# Editing an antibody Fv against UPF0342 protein RBAM_010030

The target is UPF0342 protein RBAM_010030 from Bacillus velezensis.

Target sequence: MAVHFYDAAYDLEKALRNSDEYSRLRGLYDQVNADESAKRMFDNFRNVQLQLQQKQMSGEEITQEEVEQAQKTVALVQQHELISQLMEAEQRMSMLIGELNKIIMKPLEELYGSQQ

Starting Fv, with VH and VL each numbered sequentially: VH: QVQLVESGGGVVRPGRSLRLSCAASGFPFVLYIMNWVRQAPGKGLEWVAYIRPLGGQKYYRDSVKGRFTISRDDSKNTLYLQMNSLRTEDTAVYYCARDFLYGVHPWDYGNNLGVWGLGTTVTVSS VL: DIVMTQSPLSLSVTPGEPASISCRSSQSLLYLNGKSYLDWYLQKPGHSPQLLIYLVSNRLSGVPDRFSGSGSGTEYTLKISRVEAEDVGVYYCMQSLQDPPTFGQGTKLEIK

Folding the sequences together gives this model.
């Protein structure tokens, strides 16, 4: 009986894997990772983002060197055709996930949002 | 040190326009979501608009959509709010606020407003 | 739009005593990544708002440990274990799960 609920969840997973959004994202991800130079550039960009996020959360000061490095890294990834397309595809996937979250939460929204 | 300084507020009549600016320093502005939040005299906080980095997706509260335009100039580290067709209900202190909690994966976003400016006052009255 | 409802709207507390502020959302703030997108802000008199707590329970660096956040689903609480004179101001919860981001009405904290 509980299996019916999880069967539907796995059907959603399959639909996501077959979506245009996921297919484009996976294709671009594979292309970037197959190009050693592009992979290093994108990995560096992500490491810069993670470091800045961690400093923001810890309250550590961002140095001028880190600001300059982040600006250089952004300029490189924005000029790179594959990486910029990958970043766009990631944003489209993020929007899709947000819509799925709204659908999943709808029963609770109806219970609490309209009655209370 | 991280700093946000708003300017461009003033007193105007309904139907007129104003352009707000927010000068940012001490962080890599190009990577951050930037927001405008307002507060009418004696009232609570009300989010107005945001603009995402690296692609510039914009979102507006319904009451300002079509009248206000958020924009950014990453070369000047400056956020803008062009306010057209101003109404008396737009009277408020307008705050610039920085957001940065979208992780390495874009589906792990957040919208905390971790840094705020001092605000600039807009008064719309006849 | 997700409606955020705070209670109480005003609170008068003797210094050294605890305070508790509730925030209720019109729908769950939980996202598929397991995070709940609820933040707490303090606006001291004459000042800009400041972030205190993000993602329900995480204190921003520099925020005293007498502040704590908790909650899940549609119910969230900010607690101050021992109120101090510097804690005076208006407290706001905010959701950022769905656009537009929305604030609660605010809770004014005063010292008796």
């Amino acid at each position: 009986m509980a299996v019916h609920f999880y069967d539907a969840a796995y059907d959603l997973e399959k639909a996501l894997r077959n979506s245009d959004e996921y297919s484009r994202l996976r294709g671009l991800y594979d292309q970037v990772n197959a190009d050693e130079s592009a992979k290093r550039m994108f990995d560096n960009f992500r490491n810069v983002q993670l470091q800045l996020q961690q400093k923001q959360m810890s309250g550590e000061e961002i140095t001028q060197e880190e600001v300059e490095q982040a600006q250089k890294t952004v300029a490189l990834v924005q000029q790179h055709e594959l990486i910029s397309q990958l970043m766009e595809a990631e944003q489209r996937m993020s929007m899709l996930i947000g819509e799925l979250n709204k659908i999943i939460m709808k029963p609770l929204e109806e219970l609490y949002g309209s009655q209370q | 040190q991280v700093q946000l300084v708003e300017s461009g507020g003033g007193v105007v009549r309904p139907g007129r326009s104003l352009r707000l600016s927010c000068a940012a320093s001490g962080f890599p502005f190009v990577l951050y979501i930037m927001n405008w939040v307002r507060q009418a005299p004696g009232k609570g906080l009300e989010w107005v608009a945001y603009i995402r980095p690296l692609g510039g997706q914009k979102y507006y509260r319904d009451s300002v959509k079509g009248r206000f335009t958020i924009s950014r100039d990453d070369s000047k580290n400056t956020l803008y709010l062009q306010m057209n067709s101003l109404r008396t209900e737009d009277t408020a202190v307008y705050y610039c606020a920085r957001d940065f909690l979208y992780g390495v994966h874009p589906w792990d976003y957040g919208n905390n407003l971790g840094v705020w400016g001092l605000g600039t006052t807009v008064t719309v009255s006849s | 739009d997700i409606v955020m409802t705070q209670s109480p709207l005003s609170l008068s507390v003797t210094p050294g005593e605890p305070a508790s502020i509730s925030c209720r959302s019109s729908q769950s703030l939980l996202y598929l990544n397991g995070k709940s997108y609820l933040d707490w802000y303090l606006q001291k008199p004459g000042h800009s708002p400041q972030l205190l707590i993000y993602l329900v329970s995480n204190r921003l660096s520099g925020v005293p440990d007498r502040f704590s956040g908790s909650g899940s689903g549609t119910e969230y609480t900010l607690k101050i274990s021992r109120v101090e004179a510097e804690d005076v101001g208006v407290y706001y919860c905010m959701q950022s799960l769905q656009d537009p981001p929305t604030f609660g009405q605010g809770t004014k904290l005063e010292i008796k």

Every structure and outcome here is a computer prediction rather than a measurement.

## Variant 1: VL Y54F

Can you tell me whether VL Y54F improves affinity over the starting design, our first baseline?

Result: No, predicted affinity is steady, and the baseline stays. Without its hydroxyl, this framework ring goes from grazing target Met57 to resting against it. Phenylalanine suits a methionine neighbour, but the closer contact brings no clear benefit.

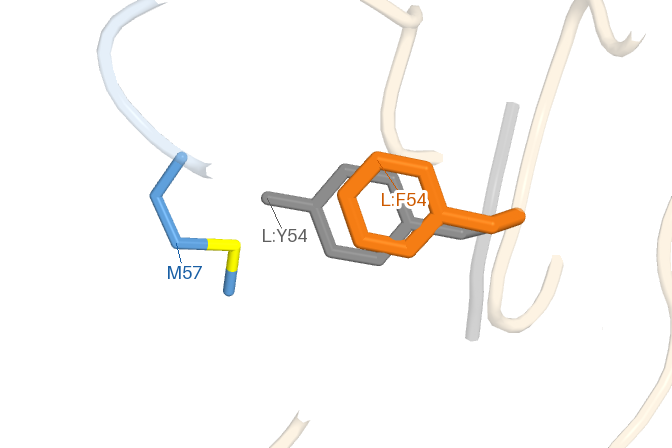
VL Y54F beside target Met57, with the old side chain gray, the new one orange and the target blue. Only one of the repeated predictions is pictured each time, with dashes for its possible hydrogen bonds; some don't hold up in repeat predictions, and the text doesn't count them.

## Variant 2: VH F100M

Suppose we can only afford variants that improve binding. Does VH F100M qualify?

Result: It doesn't; predicted binding goes down. In CDR-H3, Phe100 lies against target Gln56, which the flexible methionine only brushes. New contacts from VH Leu101 and Tyr102 apparently cannot compensate.

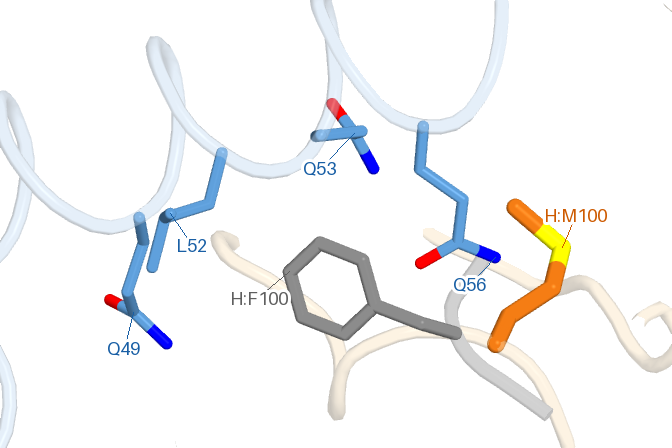
VH F100M with target Gln49, Leu52, Gln53 and Gln56.

## Variant 3: VH F100H+W107L and VL Q27N+L32Q

With these edits, would the complex be more or less stable?

Result: Far less stable, by prediction. In the baseline, VH Phe100 and Trp107 meet target Gln56 and Met93, while VL Gln27 and Leu32 meet target Glu109 and Asn101. The variant cannot be placed reliably on the target, so we can neither describe its contacts nor blame one edit.

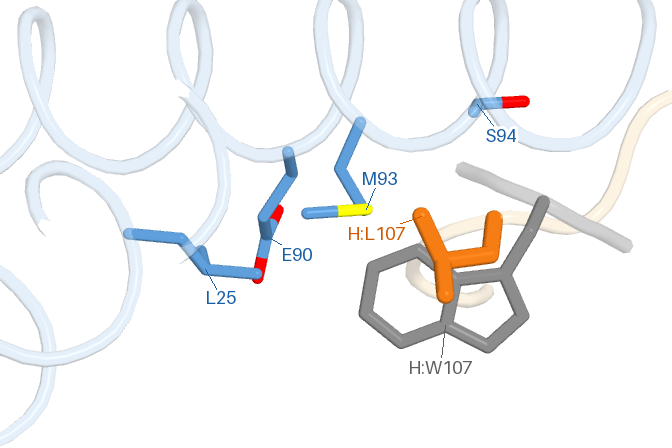
VH W107L with target Leu25, Glu90, Met93 and Ser94.

## Variant 4: VH Q57N+F100L

Does VH Q57N+F100L favour or disfavour binding?

Result: It does neither in the model, so the baseline stands. VH Leu100 keeps the contact with target Gln56 and adds Met57. In CDR-H2, position 57 trades a faint touch on target Gln91 for packing against Met95. Meanwhile, VH Pro28 loses target Leu52, so gains and losses may cancel.

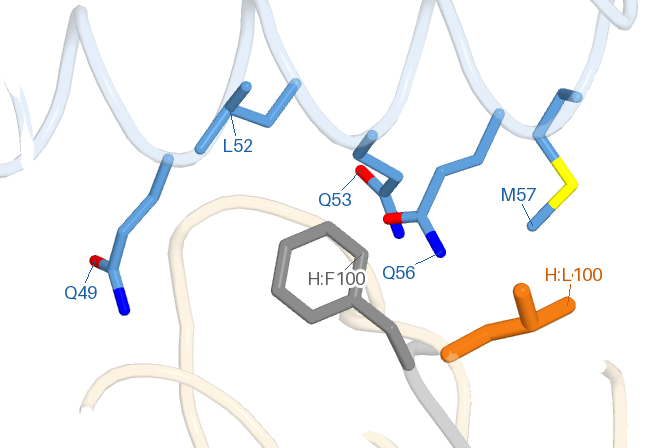
VH F100L with target Gln49, Leu52, Gln53, Gln56 and Met57.

## Variant 5: VH Y102R and VL Y31F

A colleague thinks this pair binds more poorly than the baseline. Do you agree?

Result: No, it is predicted to bind slightly more strongly, and it becomes the baseline. In CDR-L1, Phe31 keeps target Ile97 and Asn101 but gives up tyrosine's hydrogen bond to the Gly98 backbone. VH Arg102 only skims target Gln49 and Gln53, much as tyrosine skims Gln53. These contacts do not explain the gain.

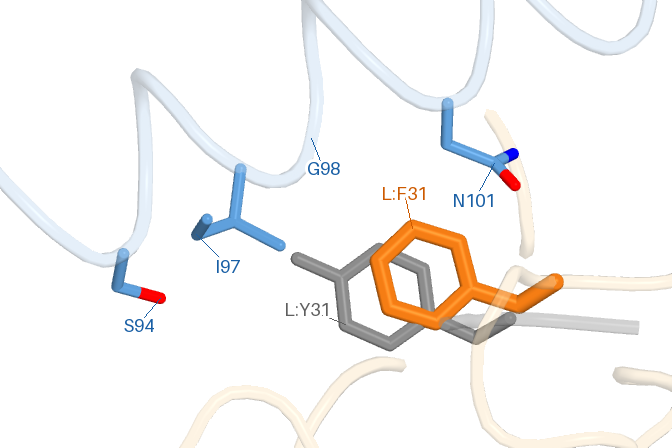
VL Y31F with target Ser94, Ile97, Gly98 and Asn101.

## Variant 6: VH L101H

Would you say VH L101H improves affinity?

Result: No, predicted affinity drops. VH Leu101 nestles among target Gln49, Leu52 and Gln53, its backbone hydrogen-bonding to Gln53 and Gln56. Histidine retains only the Gln56 bond, suggesting that a polar ring fits this patch less well than a branched hydrocarbon.

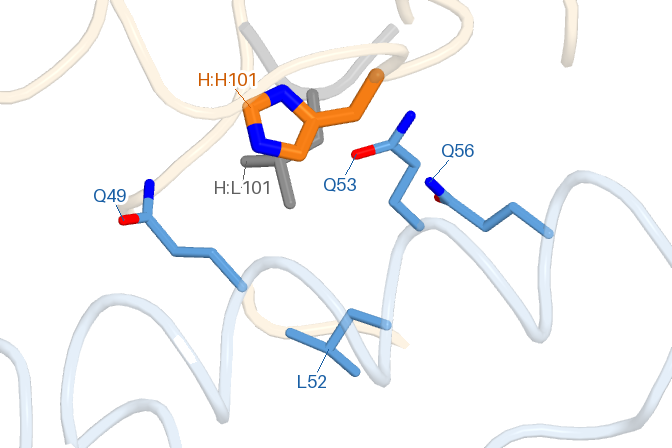
VH L101H with target Gln49, Leu52, Gln53 and Gln56.

## Variant 7: VH G55L

If only tighter binders earn a place, does VH G55L get one?

Result: It doesn't; modelled binding is flat. In CDR-H2, Gly55 has no lasting contact, whereas leucine reaches target Glu88. Contacts form with target Gln91 too, but VH Val104 loses target Arg46 and VL Tyr54 loses target Met57, perhaps offsetting them.

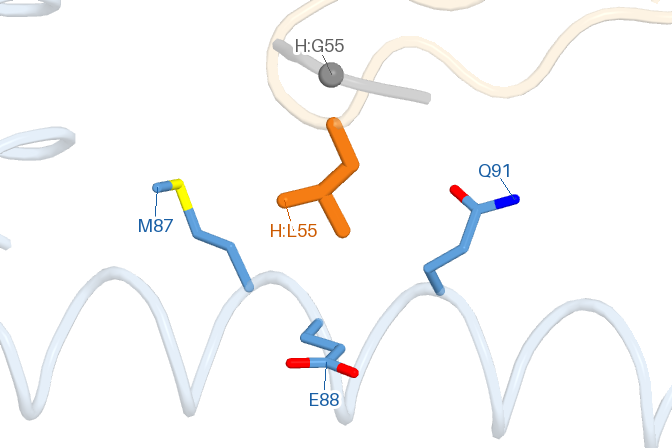
VH G55L with target Met87, Glu88 and Gln91.

## Variant 8: VH F100G

Would VH F100G make the complex more or less stable?

Result: Less stable, the model predicts. Removing the side chain removes its packing on target Gln56, and neighbouring VH Leu101 loses its backbone hydrogen bond to that residue. Glycine may also loosen the loop.

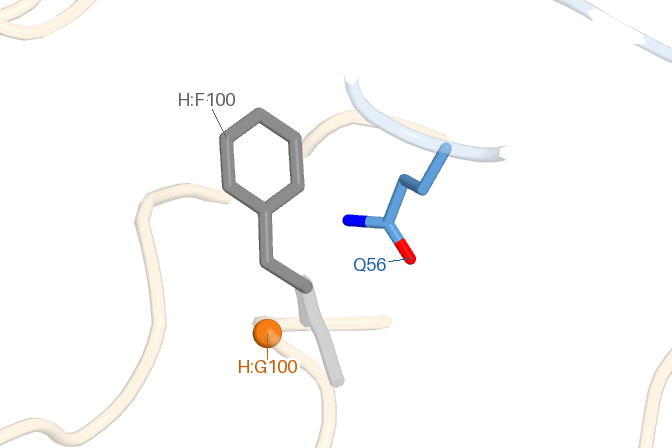
VH F100G beside target Gln56.

## Variant 9: VH F100N

Does VH F100N work for or against binding?

Result: Neither, by prediction, so the baseline is unchanged. Asparagine sits against target Gln56 as phenylalanine does. Set beside methionine and glycine, this suggests that holding the contact matters more than having an aromatic ring.

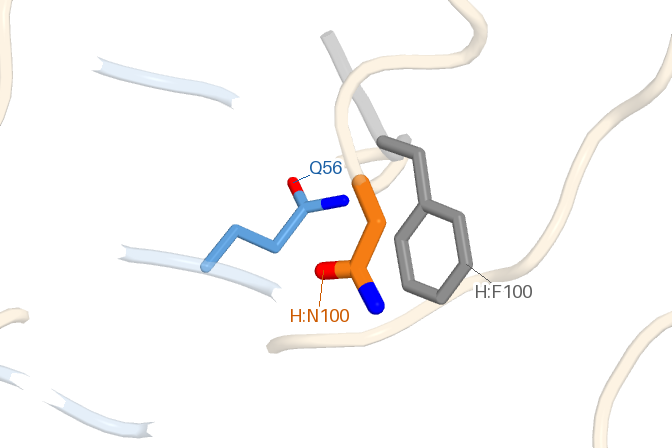
VH F100N beside target Gln56.

## Variant 10: VL L32E

Is it true, as my colleague suspects, that VL L32E weakens binding?

Result: No, predicted binding is comparable, and we keep the baseline. VL Leu32 touches target Asn101 and Ile104 and makes a backbone hydrogen bond to Asn101; glutamate holds none of these. New CDR-H2 contacts with target Met87 and Gln91 may make up the difference.

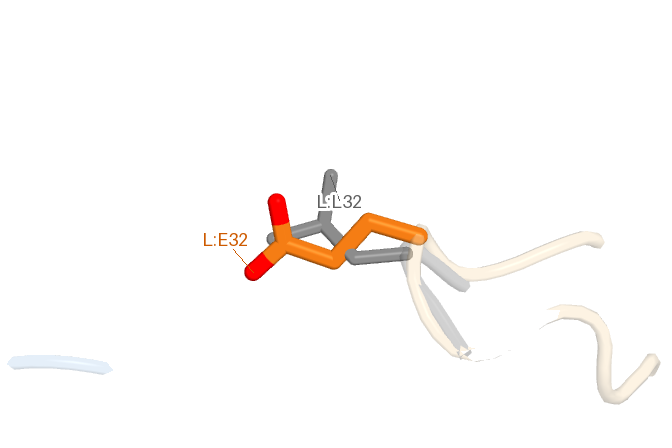
VL L32E, with the old binder laid onto the new pose and no target residue close enough to draw.

## Variant 11: VH G26V+L101H+G103N and VL L97T

Who can tell me whether this combination improves affinity?

Result: It does not; computed affinity drops. VH His101 engages target Gln53 but lacks leucine's contacts with Gln49, Leu52 and Gln56. Before and after, the other positions only graze the target: VH 26 at Ile62 and Val67, VH 103 at Gln53 and then Gln49, and VL 97 at Asn101. Variant 6 makes L101H the likeliest cause.

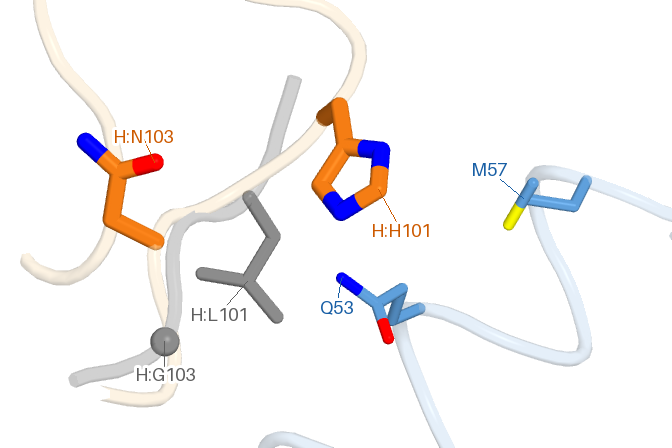
VH L101H+G103N with target Gln53 and Met57, the old binder laid onto the new pose.

## Variant 12: VH F100L

Our budget covers only improvements. Does VH F100L qualify?

Result: It qualifies; predicted binding goes up, and this is the new baseline. Leucine, like phenylalanine, leans on target Gln56, while VL Tyr54 loses target Met57, so the contacts leave the gain unexplained. Notice that the neutral variant 4 pairs this edit with VH Q57N on an earlier baseline; context seems to matter.

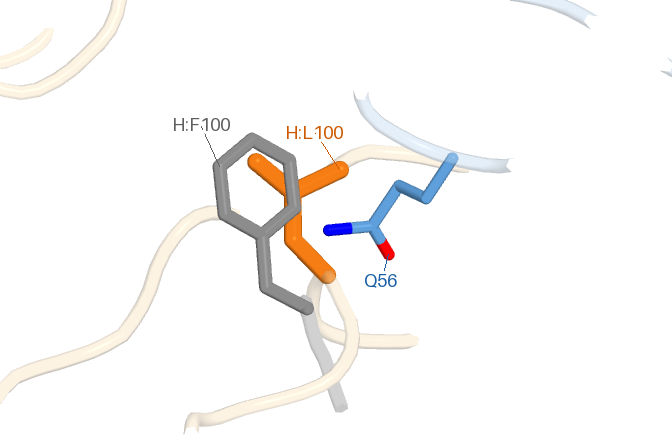
VH F100L beside target Gln56.

## Variant 13: VH Q57N+R102P+H105Y and VL S36T

If these edits go in, does the complex gain or lose stability?

Result: It is predicted to be slightly less stable. VH Pro102 gains a hold on target Leu52 and Gln53, and VH Tyr105 reaches target Arg46. However, VH Asn57 eases off target Met95, and VH Leu100 and Leu101 lose contacts with target Gln56, which may outweigh the gains. VL position 36 stays out of contact.

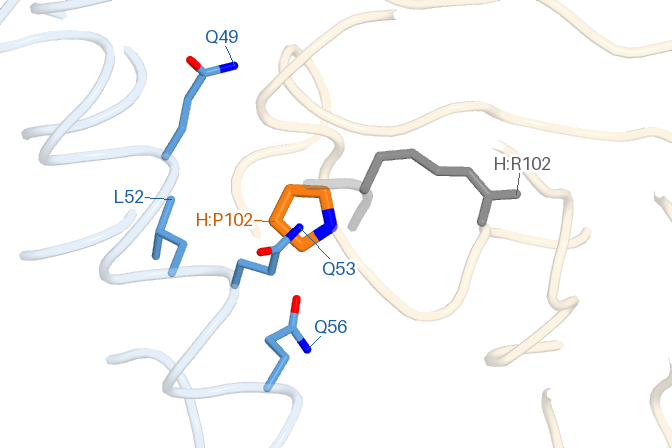
VH R102P with target Gln49, Leu52, Gln53 and Gln56.

## Variant 14: VH R102L+G103V+P106H and VL L32Q

Is this set favourable or unfavourable for binding?

Result: Unfavourable, in the model. VH Leu102 makes a backbone hydrogen bond to target Gln49, and VH Val103 settles against target Gln49, Leu50 and Gln53. But VH His106 loses proline's grip on target Glu90 and Ser94, and VL Gln32 releases target Asn101 and Ile104. The whole pose shifts, so no single edit can be blamed.

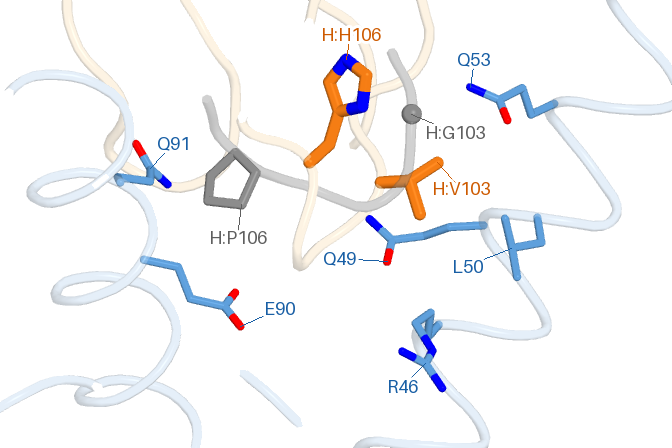
VH G103V+P106H with target Arg46, Gln49, Leu50, Gln53, Glu90 and Gln91.

## Variant 15: VH V104T+P106I

My colleague expects poorer binding from VH V104T+P106I. What is your opinion?

Result: Predicted binding is comparable, and the baseline stays. VH Ile106 keeps proline's contacts and adds packing on target Met93 and Ser94. VH Thr104 exchanges valine's packing on target Arg46, Gln49 and Leu50 for Phe45 and a backbone hydrogen bond to Gln49.

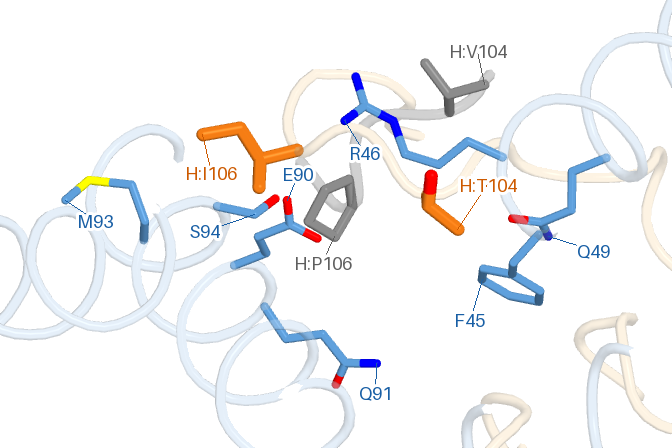
VH V104T+P106I with target Phe45, Arg46, Gln49, Glu90, Met93 and Ser94.

## Variant 16: VH P106I

Could you tell me whether VH P106I alone improves affinity?

Result: No, predicted affinity drops slightly. Isoleucine preserves the contacts with target Glu90 and Ser94 and adds Met93, a suitably hydrophobic partner. Yet VH Leu101 loses its packing on target Gln53, so a local gain may carry a cost elsewhere in the loop.

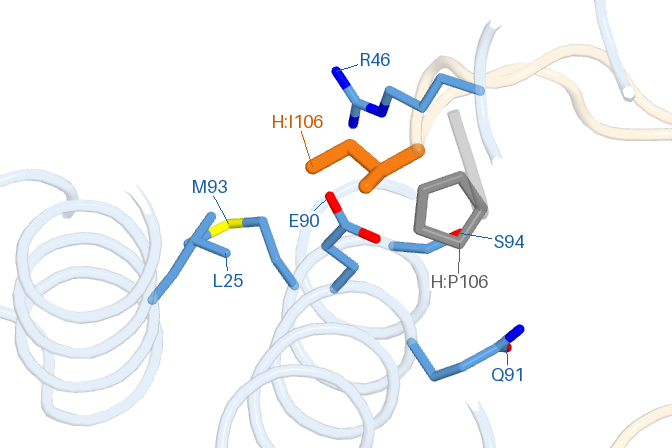
VH P106I with target residues including Glu90, Met93 and Ser94.

## Variant 17: VH L100M+R102I+P106L+Y109G

We pay only for stronger binding. Does this variant make the cut?

Result: It doesn't; modelled binding goes down. VH Met100 loses target Gln56, echoing variant 2. VH Gly109 forfeits tyrosine's hydrogen bond to the target Ser94 backbone and its packing on Gly98. VH Leu106 merely matches proline's contacts, and a new backbone bond from VH Ile102 to target Gln49 seems insufficient.

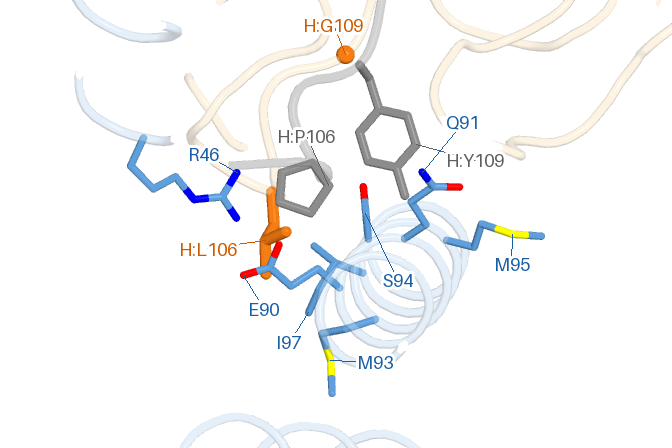
VH P106L+Y109G with target residues including Glu90, Met93, Ser94 and Ile97.

## Variant 18: VH R52E+G55L+P106I+Y109R

Would a complex carrying these edits be more or less stable?

Result: More stable, by prediction, and it becomes the baseline. Two previously idle CDR-H2 positions engage: Glu52 hydrogen-bonds to target Gln91, and Leu55 lies across target Met87, Glu88 and Gln91. VH Ile106 adds hydrophobic contact with target Met93 and Ile97. VH Arg109 keeps the bond to the target Ser94 backbone and trades Gly98 packing for a bond to the serine's side chain. Alone, G55L is neutral on an earlier baseline and P106I slightly harmful, so the gain may come from the other edits or from cooperation.

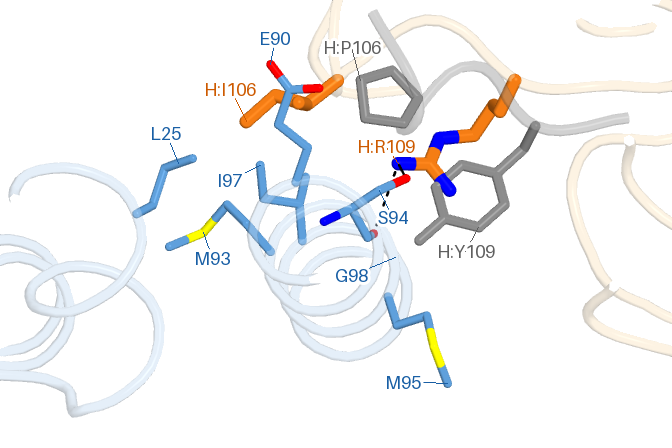
VH P106I+Y109R with target residues including Glu90, Met93, Ser94, Ile97 and Gly98.

## Variant 19: VH E52N+R109H and VL Q27N+S28Y

Does this variant bind more poorly, as my colleague believes?

Result: No, computed binding is comparable, and the baseline holds. VH Asn52 and His109 lose the hydrogen bonds to target Gln91 and Ser94. VL Asn27 adds bonds to the target backbone at Met105 and Glu109, and VL Tyr28 reaches target Leu108 and Tyr112, where serine only brushes Met105. The VL gains plausibly balance the VH losses.

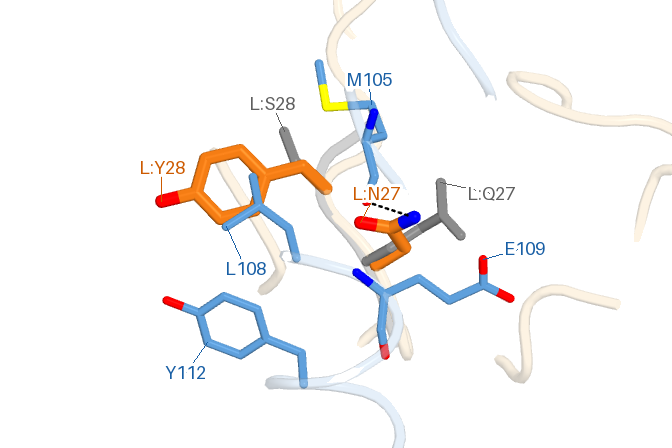
VL Q27N+S28Y with target Met105, Leu108, Glu109 and Tyr112.

## What does this target want from a binder?

The best design overall is variant 18, carrying VH R52E+G55L+F100L+Y102R+P106I+Y109R and VL Y31F. Its interface is confidently modelled, and its predicted binding is far better than the starting design's.

Final sequence: VH: QVQLVESGGGVVRPGRSLRLSCAASGFPFVLYIMNWVRQAPGKGLEWVAYIEPLLGQKYYRDSVKGRFTISRDDSKNTLYLQMNSLRTEDTAVYYCARDLLRGVHIWDRGNNLGVWGLGTTVTVSS VL: DIVMTQSPLSLSVTPGEPASISCRSSQSLLFLNGKSYLDWYLQKPGHSPQLLIYLVSNRLSGVPDRFSGSGSGTEYTLKISRVEAEDVGVYYCMQSLQDPPTFGQGTKLEIK

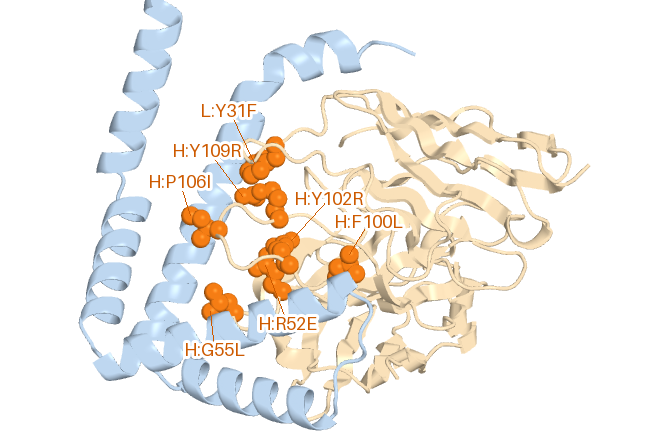
The final complex, with the target pale blue, the binder pale orange and side chains that differ from the start as orange spheres.

The predictions favour a CDR-H3 that grips two helical stretches of the target. Along target Arg46 to Gln56, they favour branched hydrophobic side chains, most clearly leucine at VH 100 and 101, with VH Val104 alongside. Along target Met87 to Ile97, they favour hydrophobic VH Ile106 and hydrogen-bonding VH Arg109, joined by Glu52 and Leu55 of CDR-H2, though these four are supported only as a set.

Around this core, nonpolar VH Pro28, Val30, Leu31 and Leu54 cover the target near Phe45, Val67 and Val74, while the ring of VL Phe31 rests on target Ile97, Gly98 and Asn101. VL positions 32 and 54 each tolerate a substitution.

The predictions argue against glycine or methionine at VH 100, histidine at VH 101, and CDR-H3 changes that add contacts at the expense of the hold on target Gln56.